User: The target is the Fe2OG dioxygenase domain-containing protein from Rosaceae, and the binder is a 63-residue minibinder.
Target sequence: MGVTGRNTQEAKIPVVDFSKIINHTSSTTSSSSCWVEARAQVCQALEEYGCFVATLSDADADADEYNKIFGSLDELFGFPKEIKLQNTYDKPFRGYHSPNDVHEGLGIDDPTNPQAIHNFANLFWPNGNHPNFSESADGYAKVVVRLDETVTRMIFEHYGVDNKWCESHIGATDYVLRLHKYDGAGAAGEEHMALPEHTDMNLTTIIHQNHVNGLEVKIANGEWVPFDVSPNSFIFMTGDGFQVWSNDRIKPCVHRVMMSDKEVRYSVLLSTFHSGTISVPEELIDDQHPLRYKPLNHLQYLASQLGQNYRVCVNNFCGL
Starting binder, the first parent sequence: SMTFDERQEPMQQEVQALLKKIEEDMDSGDKAALAKDYKELSKFERDYEEFQRERQREEAKRR

Predicted complex (target, then binder):
Amino acid sequence: MGVTGRNTQEAKIPVVDFSKIINHTSSTTSSSSCWVEARAQVCQALEEYGCFVATLSDADADADEYNKIFGSLDELFGFPKEIKLQNTYDKPFRGYHSPNDVHEGLGIDDPTNPQAIHNFANLFWPNGNHPNFSESADGYAKVVVRLDETVTRMIFEHYGVDNKWCESHIGATDYVLRLHKYDGAGAAGEEHMALPEHTDMNLTTIIHQNHVNGLEVKIANGEWVPFDVSPNSFIFMTGDGFQVWSNDRIKPCVHRVMMSDKEVRYSVLLSTFHSGTISVPEELIDDQHPLRYKPLNHLQYLASQLGQNYRVCVNNFCGL
Amino acid sequence: SMTFDERQEPMQQEVQALLKKIEEDMDSGDKAALAKDYKELSKFERDYEEFQRERQREEAKRR
């Protein structure tokens, strides 16, 4: 029912170019106009959609580096479940999870620590026999953590929150690298929902996938929109944590995974959590945005869904 | 012979008790107790996921 061209073209997730920001300098001072423009695009997209697509390189060699990790995933997910189940940690919300019969994930806690990657890989390839996996995972983790930190700084700058609070926030961020497999559609391409509609309870999620699509975001008019991604593209999403921190300025991304392709979908994602309490900065409380949230103990919030068959919404958990 | 709802209620009570213990151990600064608490919560999480998978399979049989 596209009465106007607006409906057929209006529903696209913004793409923001990070290639001159993330890959070409240890400092952004030489590209300050690129930083300011990207910051504006990022924060507008997060307020409107809770997500955007980041492009990190304009060179095929850089895209190959980001994609090397996918070369290990067929073998990795082909190991017996008994080995995958050993991917556990003494902290919650980490390690192997399989929420249904068509989706499983493995997790690496603290993934910028090379020892963490080696400990994970030794479960599958003992005695350090995992140089291809470990090298690609190490490189991937460093890039996506840098992207997350970069976007976090853009968010704090945009809202005028002092840099010392930004550095404190980054220092309190826990990082988990997750490797996900989604089974392909059945014979004849019959569609199935591998992951139902939800928001993430975390701070942020960065997703990179193979060539098989399936991830969709729900936009304000109720439509589901796929991401238009390429080998050098990363999907950035904000979760319930930044909804609270921003006093409802930033949206949590509502998303799902629908499998219509016969091939397996792989994704590698960074999930971030606050190790303590998320509070609304004073700069984000005003007459148009009166304080909406009590301080959010993030572990308590994440754990609130355990032991029940429905999702606790953040407004019921910590709303005023 | 317990229903899934009846099995779930004590699991909810268990996790709520553990979360209260975590809060107390955070307030006291007892890092060893916190580490043990987090390990217990991690195990609960895995057990609860298995419970949910069992429920999903039994509900799918009714279709």
All the structures here, and all the verdicts on binding, are computed, not measured.

User: Take the binder's second helix first. What happens with S42A and R53G together?

Reply: The pair is predicted to be neutral, so the parent sequence stays as it was. In the parent, the S42 side chain hydrogen-bonds to the backbone of target Y89 and K91; A42 can only pack against K91 and P92. R53 has more to lose: hydrogen bonds to S98, a salt bridge with D101 and packing on P99 and N100, all gone with glycine. New hydrogen bonds from binder Q8 to N309 and from R46 to the Y89 backbone may compensate.

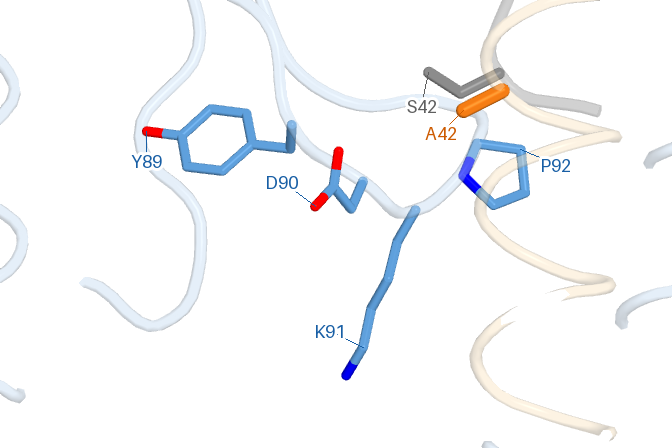
Close-up of S42A, old side chain gray and new one orange, beside target residues Y89, D90, K91 and P92 in blue. In every panel, a dashed line is a polar contact in that particular model; the text follows the consensus of the predictions, so the two can differ.

User: And on helix 1, a variant with Q12L, L19P and E23K?

Reply: Predicted affinity is far lower, and none of the three is kept. L12 actually packs on more of the target (G307, Q308 and N309) than Q12, which touches G307 alone, and K23 settles on Q300. At position 19, though, the leucine's backbone hydrogen bond to Q300 disappears. Proline lacks the backbone hydrogen that helices rely on, so L19P is a plausible culprit, though the three mutations are not separated.

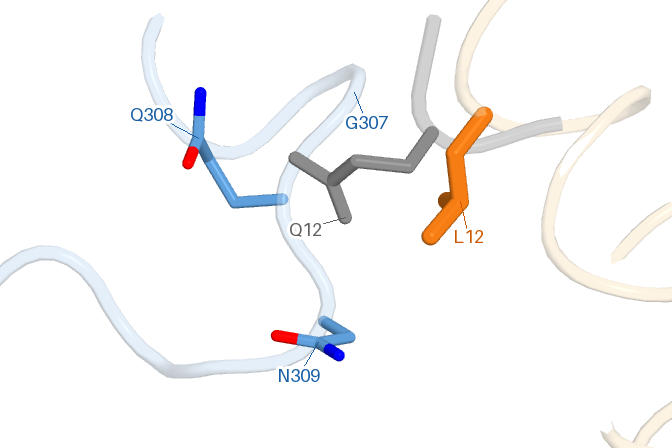
Close-up of Q12L, with the old binder laid onto the new pose, near target residues G307, Q308 and N309.

User: Next, Q8G, S42D and R55K in one variant?

Reply: This combination is strongly disfavored by the calculation; the parent sequence is unchanged. Q8 sits on helix 1, where its side chain hydrogen-bonds to the backbone of G307 and Q308 and packs along G307 to N309. Glycine has no side chain to do any of that. D42 loses serine's hydrogen bonds to Y89 and K91 and merely grazes the loop. R55 was at the fringe of the interface, so R55K probably matters least. Q8G and S42D both remain suspects.

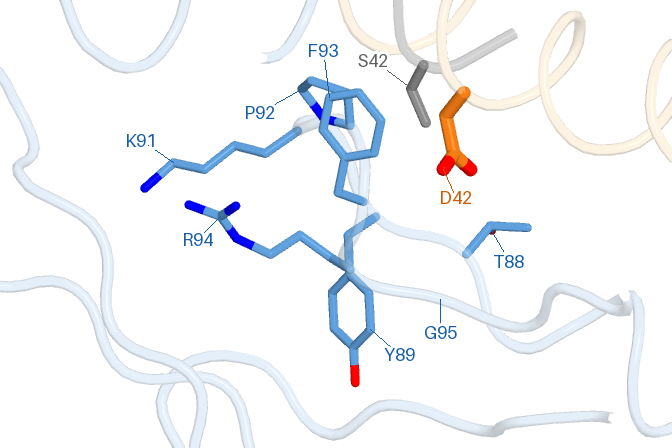
Close-up of S42D with target residues T88, Y89, K91, P92, F93, R94 and G95.

User: What about D5L with E45Y?

Reply: The variant is predicted to bind far worse, and the parent sequence carries on. Before the change, the E45 side chain hydrogen-bonds to the backbone of target F93 and packs on F93 and L306, while D5 only brushes N309. The model gives no trustworthy placement for the mutated binder, so its contacts cannot explain the drop.

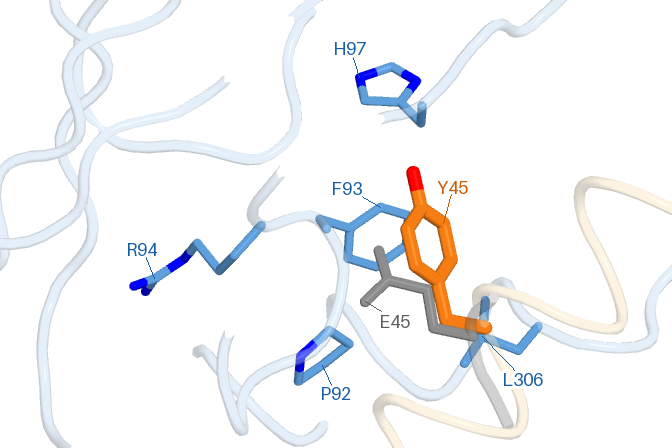
Close-up of E45Y with target residues P92, F93, R94, H97 and L306.

User: Suppose F44L is combined with Q52R, both on helix 2?

Reply: Predicted to be deleterious, though less severely than the last variant, so neither mutation is adopted. F44 lies against target L306 and G307, and L44 holds no lasting contact there. R52 does gain a hydrogen bond to the P99 backbone, which evidently isn't enough. A likely reason is the loss of phenylalanine's broad, greasy surface.

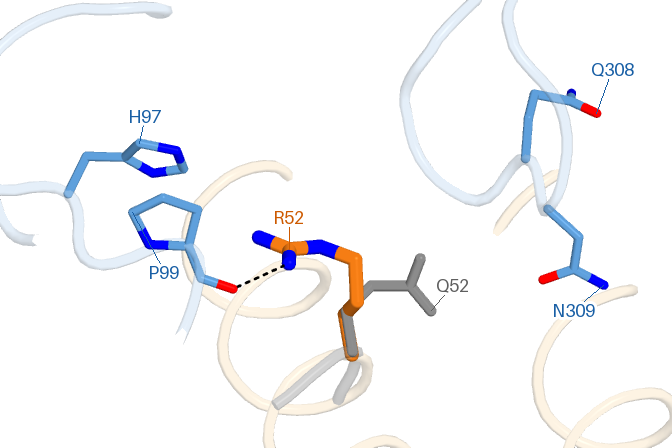
Close-up of Q52R with target residues H97, P99, Q308 and N309.

User: How do A35V, E49Q and R53M fare together?

Reply: Binding is predicted to be worse, and the parent sequence stays. Q49 keeps the hydrogen bond to target H97 but loses E49's hold on S98. M53 still packs on P99 and N100, without arginine's salt bridge to D101 or its hydrogen bonds to S98. V35 makes no stable contact. Since R53G sat in a neutral variant, losing the arginine's contacts does not by itself explain this result.

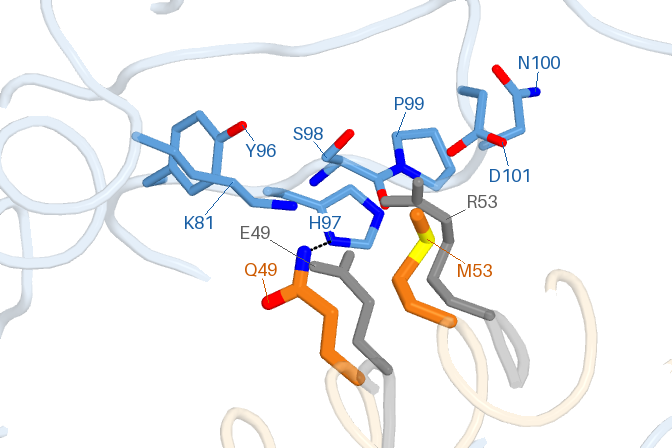
Close-up of R53M and E49Q with target residues K81, Y96, H97, S98, P99, N100 and D101.

User: What do K39E and F44R do?

Reply: They are predicted to destabilize the complex badly, and the parent sequence is kept. K39 packs on target D90 and pairs with it backbone to backbone; E39 does neither and places a negative charge near an acidic residue. R44, meanwhile, abandons the L306 and G307 surface that F44 covers. Charge repulsion at 39 and lost greasy packing at 44 could both contribute.

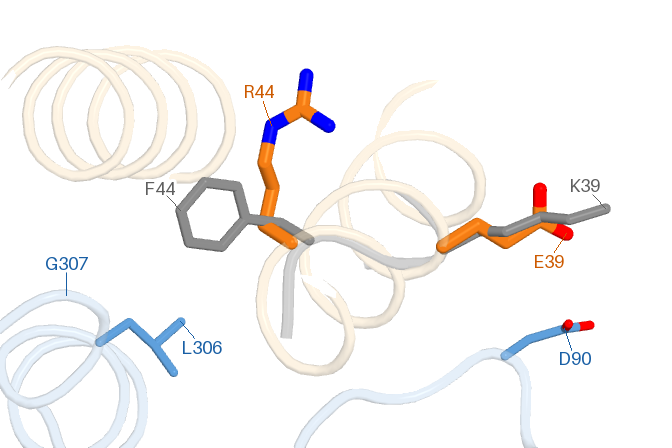
Close-up of K39E and F44R with target residues D90, L306 and G307.

User: Would aromatic residues work there, as in A35Y with K39F?

Reply: The calculation disfavors this variant, by a plain rather than a large margin, and the parent sequence stands. F39 retains both the backbone pairing and the packing on D90, and Y35 just skims D90 as A35 did. The local contacts therefore don't account for the result. Farther off, binder Q8 and Y48 both lose their packing on target Q308, but why is unclear.

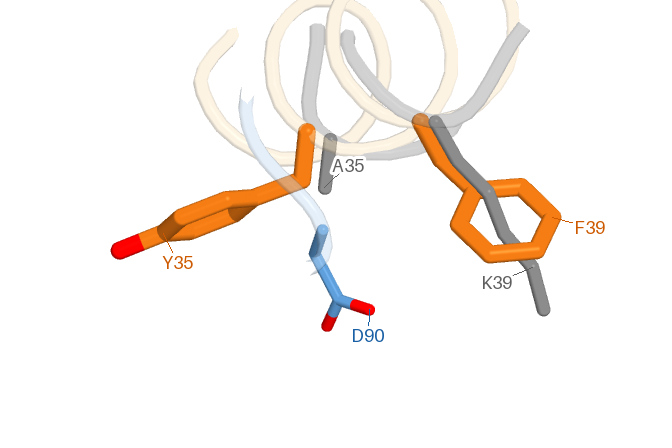
Close-up of K39F and A35Y with target residue D90.

User: Now one mutation on each helix: L19D and E45R?

Reply: Predicted affinity is far lower; neither is carried forward. L19 packs on target Q300 and A303 and hydrogen-bonds to Q300 through its own backbone, whereas D19 only grazes them. R45 is busier than E45, reaching the backbone of R94 and Y96 and touching H97, yet it gives up the hydrogen bond to the F93 backbone. Swapping a greasy side chain for a charged one at 19 probably hurts, but the share due to E45R is unknown.

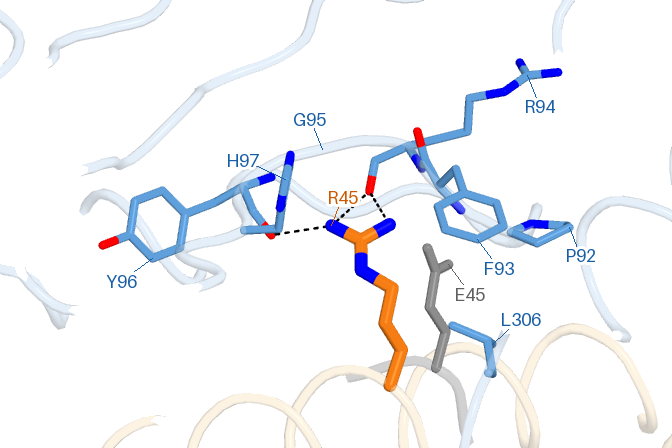
Close-up of E45R with target residues P92, F93, R94, G95, Y96, H97 and L306.

User: And K39Y, E45T and R57K, all on helix 2?

Reply: Again a large predicted loss, leaving the parent sequence in place. Y39 loses the backbone pairing with D90. T45 still packs on target F93 and L306 but no longer hydrogen-bonds to the F93 backbone, and K57 drops R57's salt bridge with D101. Three anchors weaken at once, so the damage can't be assigned to one of them.

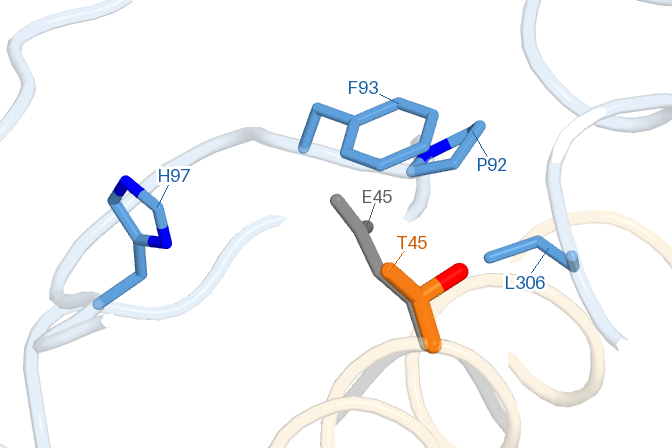
Close-up of E45T with target residues P92, F93, H97 and L306.

User: A milder pair, chemically: A35S and R46Q?

Reply: It is predicted to bind worse, and the parent sequence remains. R46 packs on target T88, at the edge of the loop; Q46 scarcely reaches it, perhaps because its side chain is shorter. S35 has no lasting contact. The K39 backbone pairing with D90 and the R53 side chain's hydrogen bond to the S98 side chain also vanish, though neither residue was mutated.

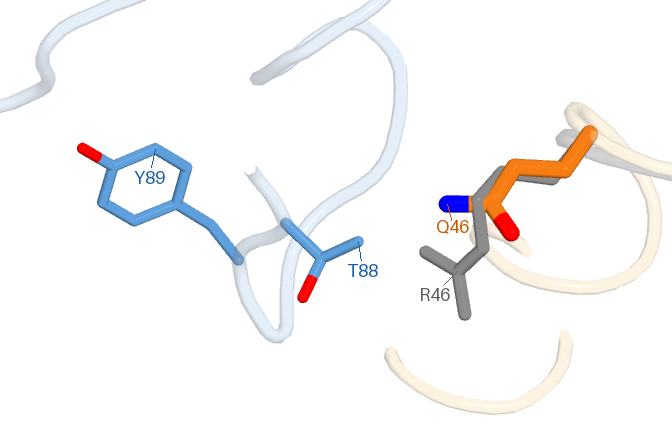
Close-up of R46Q with target residues T88 and Y89.

User: What about Y48S with R53Y?

Reply: Far worse, by prediction, so both are dropped. Y48 packs on target L306, G307 and Q308 and hydrogen-bonds to the Q308 backbone. S48 keeps only a hydrogen bond, now to the G307 backbone. Y53 still touches N100 and hydrogen-bonds to D101, but has no salt bridge and no link to S98. Serine is too small to replace tyrosine's packing, which may be the heavier loss, though the pair isn't separated.

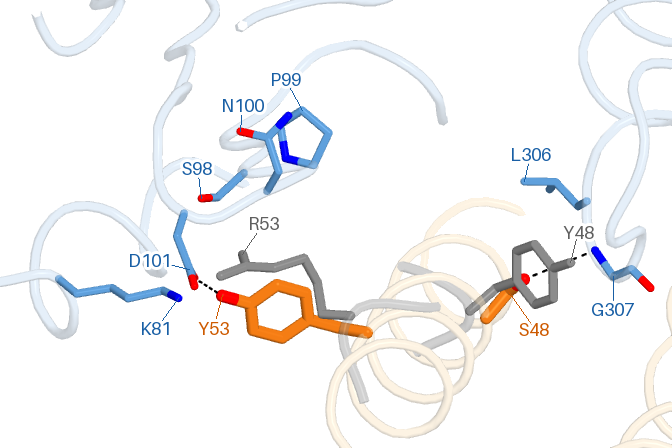
Close-up of R53Y and Y48S with target residues K81, S98, P99, N100, D101, L306 and G307.

User: Back on helix 1, V15D, together with A35M on helix 2?

Reply: This pair is predicted to be deleterious, and the parent sequence holds. D15 still packs on target L306, as V15 does, but sets a charge beside a greasy side chain without gaining a hydrogen bond, which may be the cost. M35 finds no stable partner. Binder Q8 also loses its packing on G307 and Q308.

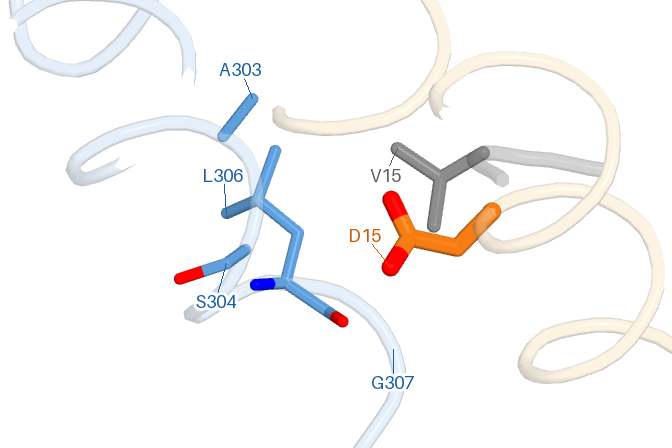
Close-up of V15D with target residues A303, S304, L306 and G307.

User: And V15N with Y48F?

Reply: Predicted affinity is higher, and both mutations enter the parent sequence. N15 keeps the packing on L306, and its side chain adds hydrogen bonds to the backbone of A303 and L306. F48 gives up tyrosine's hydrogen bond to the Q308 backbone but still packs on L306, G307 and Q308. The new polar contacts at 15 plausibly outweigh that loss, although neither mutation is tested alone.

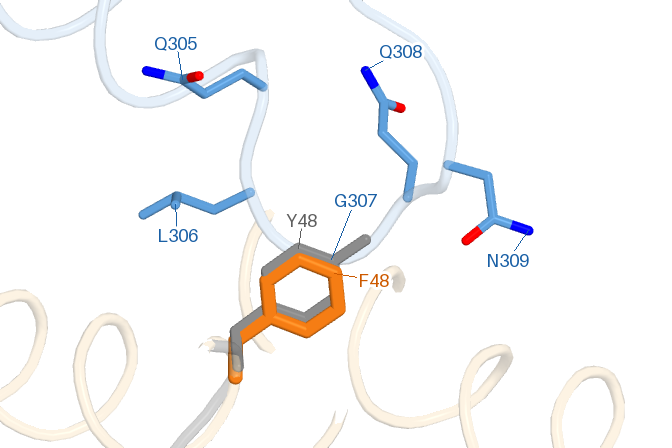
Close-up of Y48F with target residues Q305, L306, G307, Q308 and N309.

User: With N15 and F48 in the parent sequence, what do E23Q, E24K and M26Q do, near the end of helix 1?

Reply: Together they are predicted to stabilize the complex, and all three join the parent sequence. E23 only skimmed target Q300 and M26 packed on N297; now Q23 and Q26 each hydrogen-bond to N297. Uncharged polar side chains suit that polar asparagine, a reasonable inference for the gain. K24, like E24, has no steady contact, so its contribution is unclear.

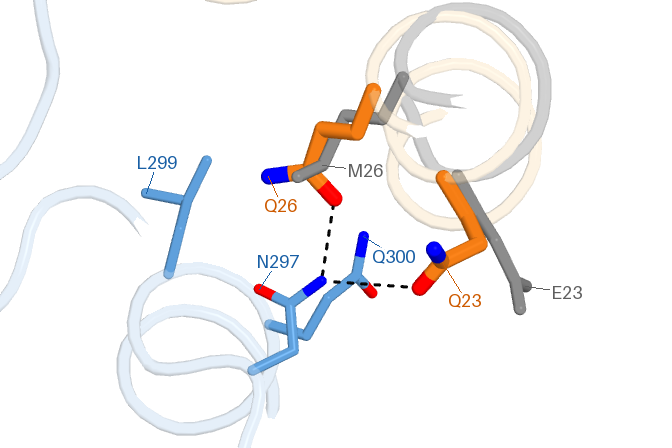
Close-up of M26Q and E23Q with target residues N297, L299 and Q300.

User: On that parent sequence, how about Q8E, E45D and R55K?

Reply: The variant is predicted to bind far worse, and the parent sequence keeps its five mutations. E8 loses Q8's hydrogen bond to the G307 backbone and its packing on G307 and Q308. D45 preserves the hydrogen bond to the F93 backbone but, being shorter, packs only on L306 and no longer on F93. K55 makes no steady contact. Q8E and E45D could each be responsible.

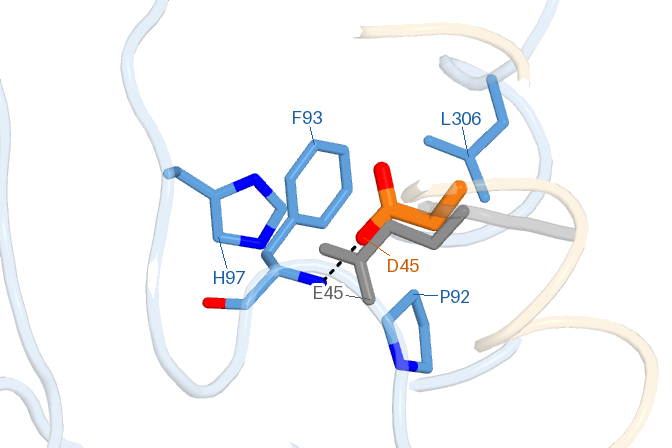
Close-up of E45D with target residues P92, F93, H97 and L306.

User: Which sequence comes out best, then, and what does this target want from a binder?

Reply: The best is the parent sequence carrying V15N, E23Q, E24K, M26Q and Y48F, predicted to bind far better than the starting binder.
Final sequence: SMTFDERQEPMQQENQALLKKIQKDQDSGDKAALAKDYKELSKFERDFEEFQRERQREEAKRR

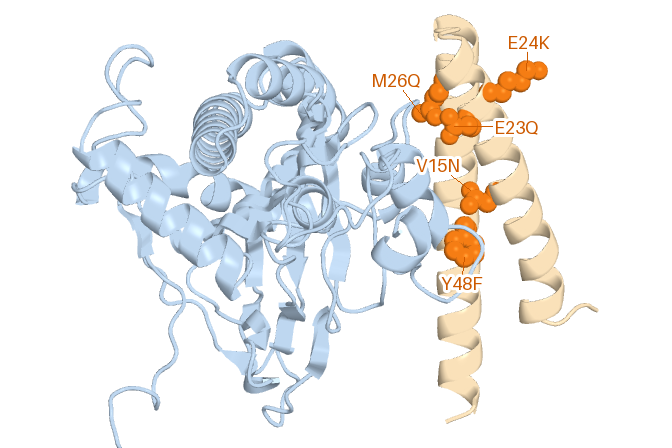
The whole final complex, target pale blue and binder pale orange, with the side chains that differ from the start as orange spheres.

Reply: On helix 1, the predictions favor uncharged polar side chains at 8, 15, 23 and 26, where they hydrogen-bond to the target's G307, A303, L306 and N297. Position 19 should stay leucine: proline and aspartate both appear in far weaker variants. On helix 2, greasy aromatics suit 44 and 48, against L306 and G307; leucine or arginine at 44, and serine at 48, accompany losses.

E45 deserves the most caution. Tyrosine, arginine, threonine and aspartate there all coincide with large predicted losses, always alongside other mutations. K39 near D90 is also best kept, above all from a negative charge. At 42, a small side chain seems safer than aspartate. R53 is less settled: glycine came through in a neutral variant, while methionine and tyrosine appeared in weaker ones. Every change at A35 sat in a weaker variant too, but never alone.

The predictions favor keeping the contacts with the F93 backbone, D90 and L306, and adding neutral polar groups where helix 1 meets exposed backbone or N297. They also warn that extra contacts, as with R45, don't guarantee stronger predicted binding.